Substitutions in a minibinder against a CBS domain protein

The target was a CBS domain protein from Bacillota, possibly represented here by a single domain. Its site lay mostly on loops, with some helix and strand, and mixed nonpolar side chains with charged ones.

Target sequence: MNLMTLLKPKGEIEYLHKEDTLRQGLERMRIYGYTALPVIDEDGCYAGSVNEGDFLWYMLTYHKCDMQELESFQIKEIIRKDWMPPVYVYATIDEMIERASNQNYVPVVDDRNVFIGIITRRDIINAFRRKQDQQTDQNEGIKIQTERIMHVV

Starting sequence of the 72-residue binder: MLSRRRRELMAILDAELSVIKALAESGEPPMTPEEAERYQRLSSRPAEEMDDDELEEAVEQAKSLRRALQAR

The binder's first helix lay across target M4, L7, P9 and I116, while its third helix reached target E12 and the backbone of M4 and L7. All structures and effects on binding were predicted by computer rather than measured. Each round began from the best design so far, called the reference.

The short verdict on round 1, E28M+Q70M, was no predicted change in binding. Binder E28 had made a backbone hydrogen bond with target N2, and Q70 had bonded to the backbone of target M4 and L7. The methionines lost these bonds, with M28 grazing N2 and M70 resting on L7. A new hydrogen bond from binder S18 to target D110 may have helped compensate. The starting design remained the reference.

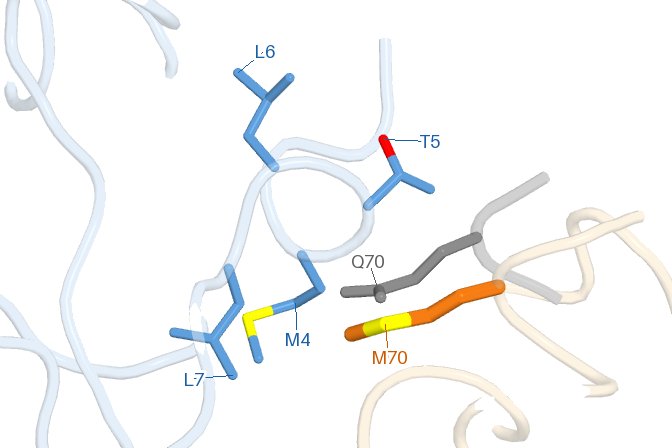
Q70M beside target M4, T5, L6 and L7, with the old side chain gray, the new one orange and target residues blue. Here and below, any dashes link polar atoms that lie close in one sampled model; the text follows the consensus of the predictions, so the two can differ.

With D14P+R66K in round 2, predicted binding went down sharply. Binder D14 had formed a salt bridge with target R112, and R66 another with target E12. The variant could not be placed reliably, so its contacts were unknown. Proline lacks the backbone NH that a helix uses, and it may have disrupted the first helix.

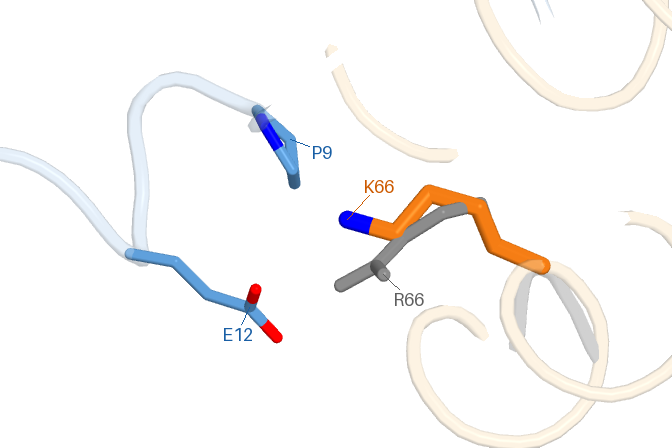
R66K near target P9 and E12, with the variant overlaid on the reference pose.

When round 3 put A15M+A22M+E25V+Q70M into the binder, predicted affinity fell steeply. Binder A15 had sat against target K10 and I116, and A22 near M4 and V89, where methionines may have been too bulky. Valine could not replace the hydrogen bond from E25 to target Y90. No dependable pose emerged to distinguish these possibilities.

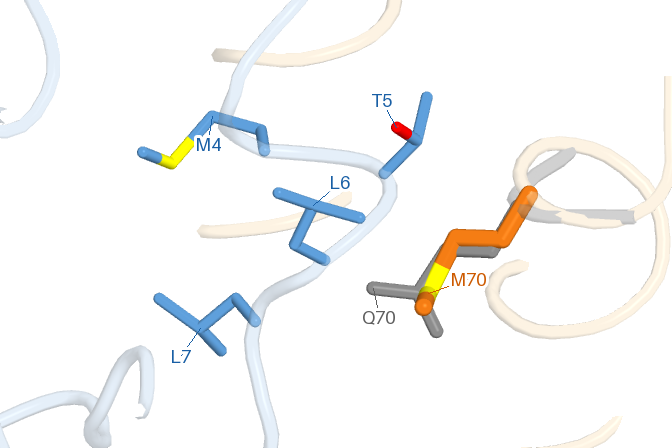
Q70M near target M4, T5, L6 and L7, with the variant overlaid on the reference pose.

Bearing L23A+E25R in round 4, the binder was expected to bind less strongly. Its L23 had covered target M4 and T5, and E25 had bonded to target Y90. The new placement was uncertain, but alanine offers little nonpolar surface and arginine reverses the charge, so either could have contributed.

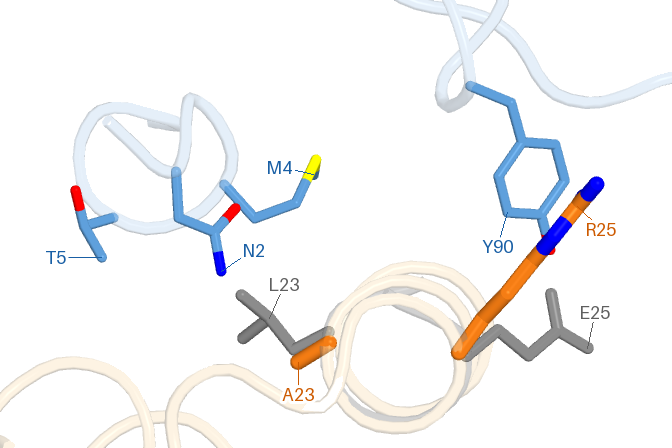
L23A+E25R with target N2, M4, T5 and Y90.

In brief, V19K+E28T in round 5 gave much worse predicted binding. Binder V19 had rested on target L7, and E28 had bonded to target N2. Burying a charged lysine among nonpolar groups is usually costly, although the variant yielded no trustworthy pose to confirm this.

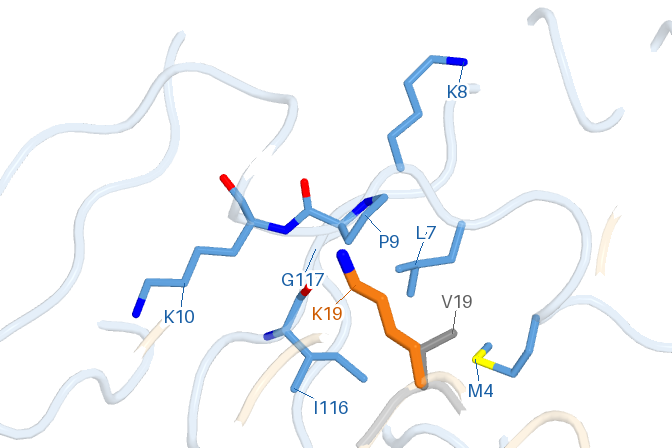
V19K near target M4, L7, P9 and I116, with the variant overlaid on the reference pose.

Under D14L+A15L in round 6, modelled binding went down. Leucine could not preserve the salt bridge from binder D14 to target R112, and at position 15 it may have crowded target K10 and I116. The binder's placement was again unresolved, and the reference stood.

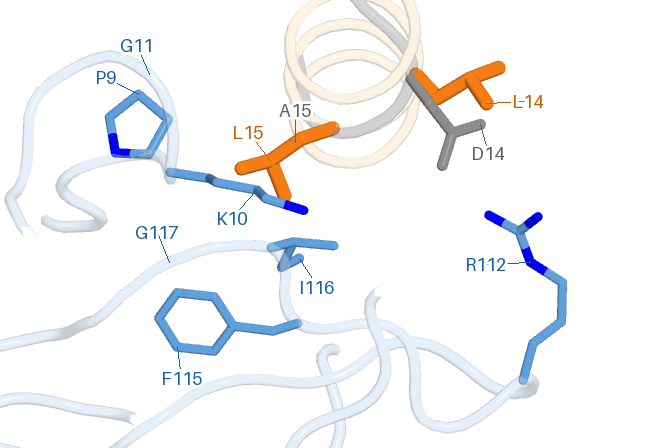
D14L+A15L near target K10, R112 and I116, with the variant overlaid on the reference pose.

Putting D14H+K21R into the binder in round 7 raised predicted affinity greatly. Despite its salt bridge, binder D14 had held a negative charge close to target D110. Histidine gave up the bridge and hydrogen-bonded to D110, plausibly turning repulsion into attraction. Binder R21 only brushed target Y90, where K21 had made no lasting contact, so histidine seemed the likelier contributor, though neither was tested alone. This variant became the reference.

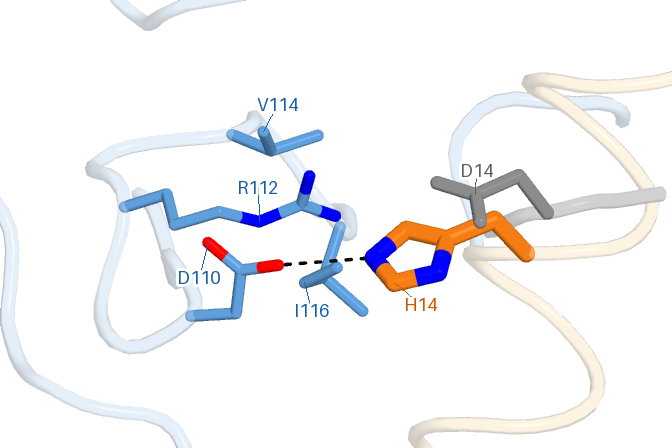
D14H with target D110, R112, V114 and I116.

Carrying H14E+A15N in round 8, the binder was predicted to bind with about the same strength. Its E14 lost the bond to target D110, while N15 kept alanine's contact with target I116 and added a hydrogen bond to that residue's backbone. Binder A22 and E25 lost contacts with target Y90, but R4 engaged target H17 and D20. These shifts may have balanced, and neither substitution was kept.

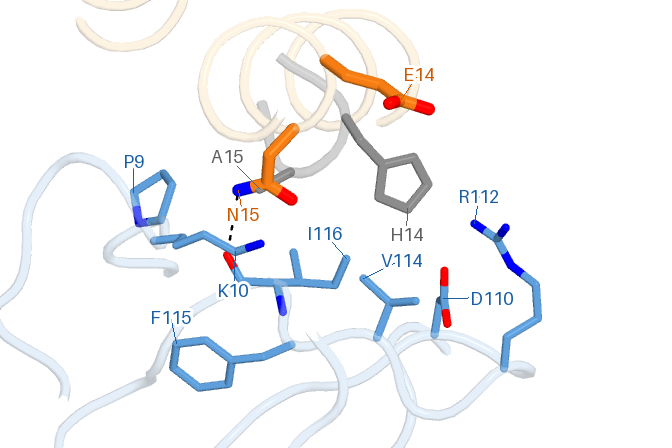
H14E+A15N with target K10, D110, R112 and I116.

For A11Q+E60R in round 9, the prediction was better binding. Binder A11 had scarcely reached target K10. The longer, polar glutamine lay against target K10 and G44 and hydrogen-bonded to K10 and the backbone of E42. Binder position 60 had no steady contact before or after, although an indirect effect remained possible. Both substitutions entered the reference.

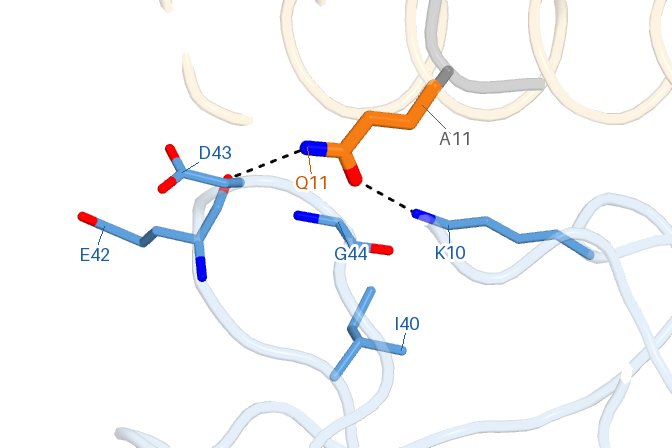
A11Q with target K10, I40, E42, D43 and G44.

With A22F+Q70I in round 10, computed binding dropped sharply. Binder F22 added target V89 to alanine's contacts with M4 and Y90, but binder L23 came away from M4 and T5, and S18 from I116. The ring may have propped the helix off the surface. Meanwhile, I70 still touched target T5 but could not make glutamine's bonds to the target backbone.

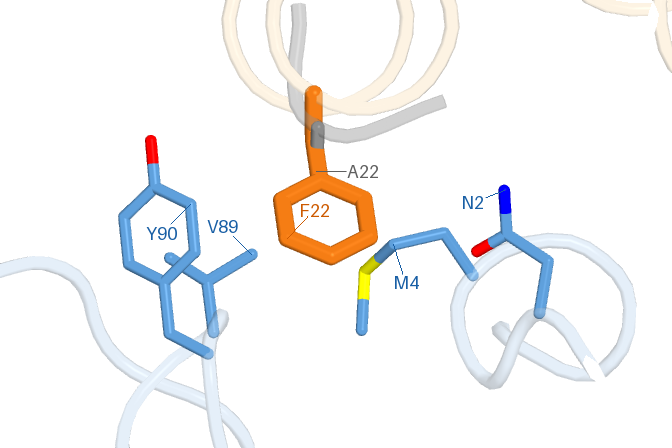
A22F with target N2, M4, V89 and Y90.

When S18T+L23M+E28D+Y39F went into the binder in round 11, predicted affinity rose. With its extra methyl group, T18 touched target V89 as well as I116. Binder M23 preserved leucine's contacts with target M4 and T5, and the shorter D28 settled against target N2 while keeping the backbone hydrogen bond. Binder position 39 stayed off the interface, and Q70 gained a bond to the backbone of target T5. The fit appeared closer, and all four substitutions were carried forward together.

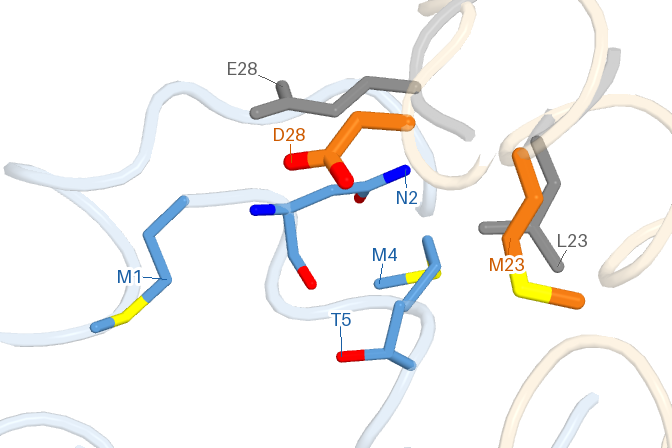
L23M+E28D with target M1, N2, M4 and T5.

Bearing Q11R+V19I in round 12, the binder was expected to hold the target less strongly. Its R11 kept the bond to the backbone of target E42 and touched D43 and G44, but lost glutamine's contacts with K10, perhaps because both side chains were positive. Binder I19 reached target P9 and I116 in addition to L7, yet the pair still ranked below the reference.

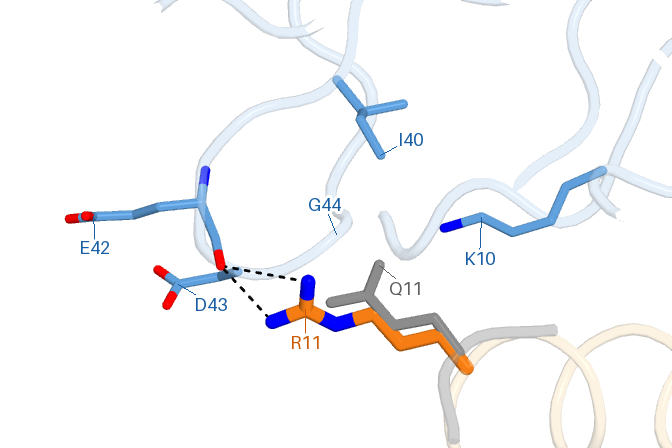
Q11R with target K10, I40, E42, D43 and G44.

The verdict on R7Y+I12A+R21Q+R66Y in round 13 was much worse predicted binding. Binder R7 and R66 had formed salt bridges with target E42 and E12, respectively, and the tyrosines exchanged these for hydrogen bonds to the target backbone. Binder A12 only grazed target G11, where isoleucine had packed, while position 21 remained marginal. Binder A22 and M23 also lost target M4. The new bonds apparently did not repay the lost charge pairing and packing.

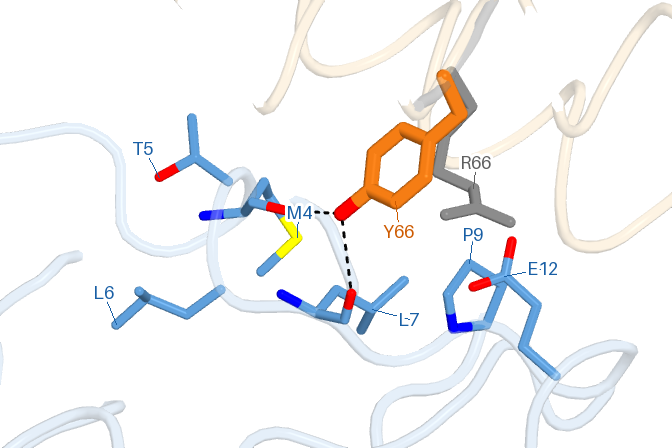
R66Y with target M4, L7, P9 and E12.

After Q11W+A22F in round 14, predicted binding went down. Tryptophan spread over target K10, I40 and E42 through G44, but made none of glutamine's hydrogen bonds. Phenylalanine again reached target V89, while binder T18 lost V89 and E25 lost target Y90. As in round 10, a ring at position 22 seemed to gain contact at its neighbors' expense.

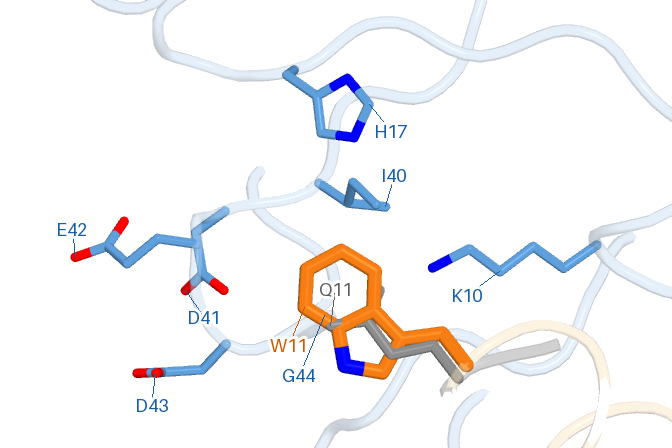
Q11W with target K10, I40, E42, D43 and G44.

Introducing R7A+E16S+S26L+D28N in round 15 lowered predicted affinity greatly. Binder A7 lost the salt bridge to target E42, and S16 lost contact with target P9, although it also removed a negative charge near E12. Binder L26 touched target N2 without serine's hydrogen bond, whereas N28 retained aspartate's contacts. Several losses probably added together.

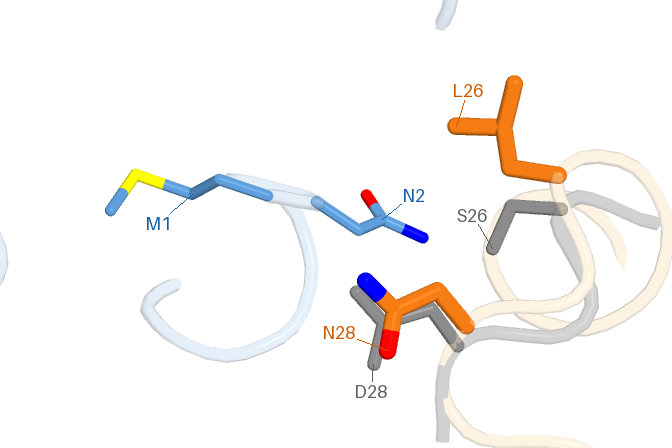
S26L+D28N with target M1 and N2.

Carrying Q11R+D28P in round 16, the binder was modelled as binding far less strongly. It adopted a different pose, with R11 against target Y90 and bonded to its backbone, whereas glutamine had engaged K10 and E42. Binder P28 no longer held target N2. Disturbing anchors at both ends of the interface may have allowed the shift.

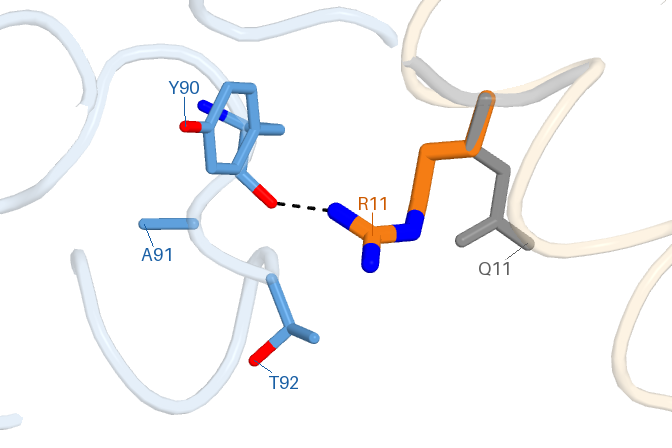
Q11R near target Y90, A91 and T92, with the old binder overlaid on the new pose.

In short, L2P+H14D+R21K+M23L in round 17 gave worse predicted binding. Binder D14 regained its salt bridge to target R112, but traded histidine's contacts with D110 and V114 for a like charge beside D110. Binder L23 still covered target M4 and T5, and positions 2 and 21 remained peripheral. Binder D28 also lost target N2, and Q70 its bond to T5, so the decline could not be assigned to position 14 alone.

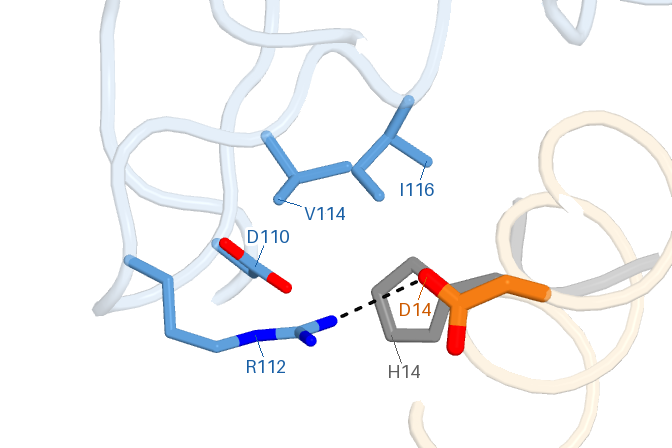
H14D with target D110, R112, V114 and I116.

The best design was the reference from round 11, which carried A11Q+D14H+S18T+K21R+L23M+E28D+Y39F+E60R. Its interface was modelled with confidence, and its predicted binding was far better than that of the start.

Final sequence: MLSRRRRELMQILHAELTVIRAMAESGDPPMTPEEAERFQRLSSRPAEEMDDDELEEAVRQAKSLRRALQAR

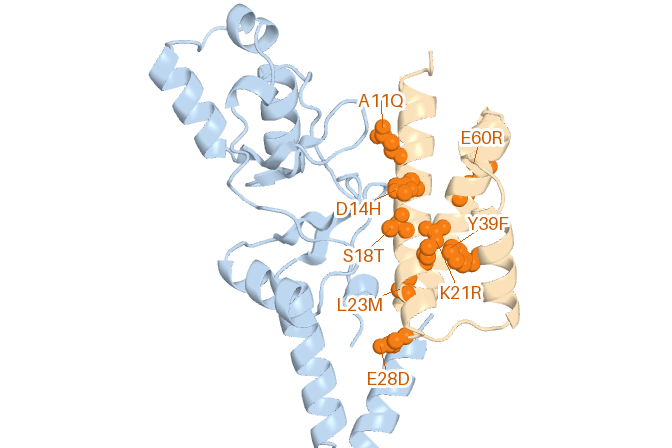
The final complex, with the target pale blue, the binder pale orange and side chains that differ from the start as orange spheres.

Against this target, the predictions favored a first helix with small or moderate side chains along its center. Binder A15, T18, V19, A22 and M23 covered target I116, V89, L7 and M4. Asparagine was tolerated at position 15 in one combination, but every variant with a bulky nonpolar residue at 15 or 22, or lysine at 19, fared worse. Because substitutions came in groups, these preferences remained inferences.

Around that center, the predictions favored matched polar partners: binder Q11 for target K10 and the E42 backbone, H14 for D110, E25 for Y90, S26 and D28 for N2, and Q70 for the backbone around T5. Arginines at binder positions 7, 66 and 67 complemented target E42 and E12. The choices to avoid were aspartate beside target D110, proline at contacting positions, and larger nonpolar surfaces gained at the cost of established hydrogen bonds or salt bridges.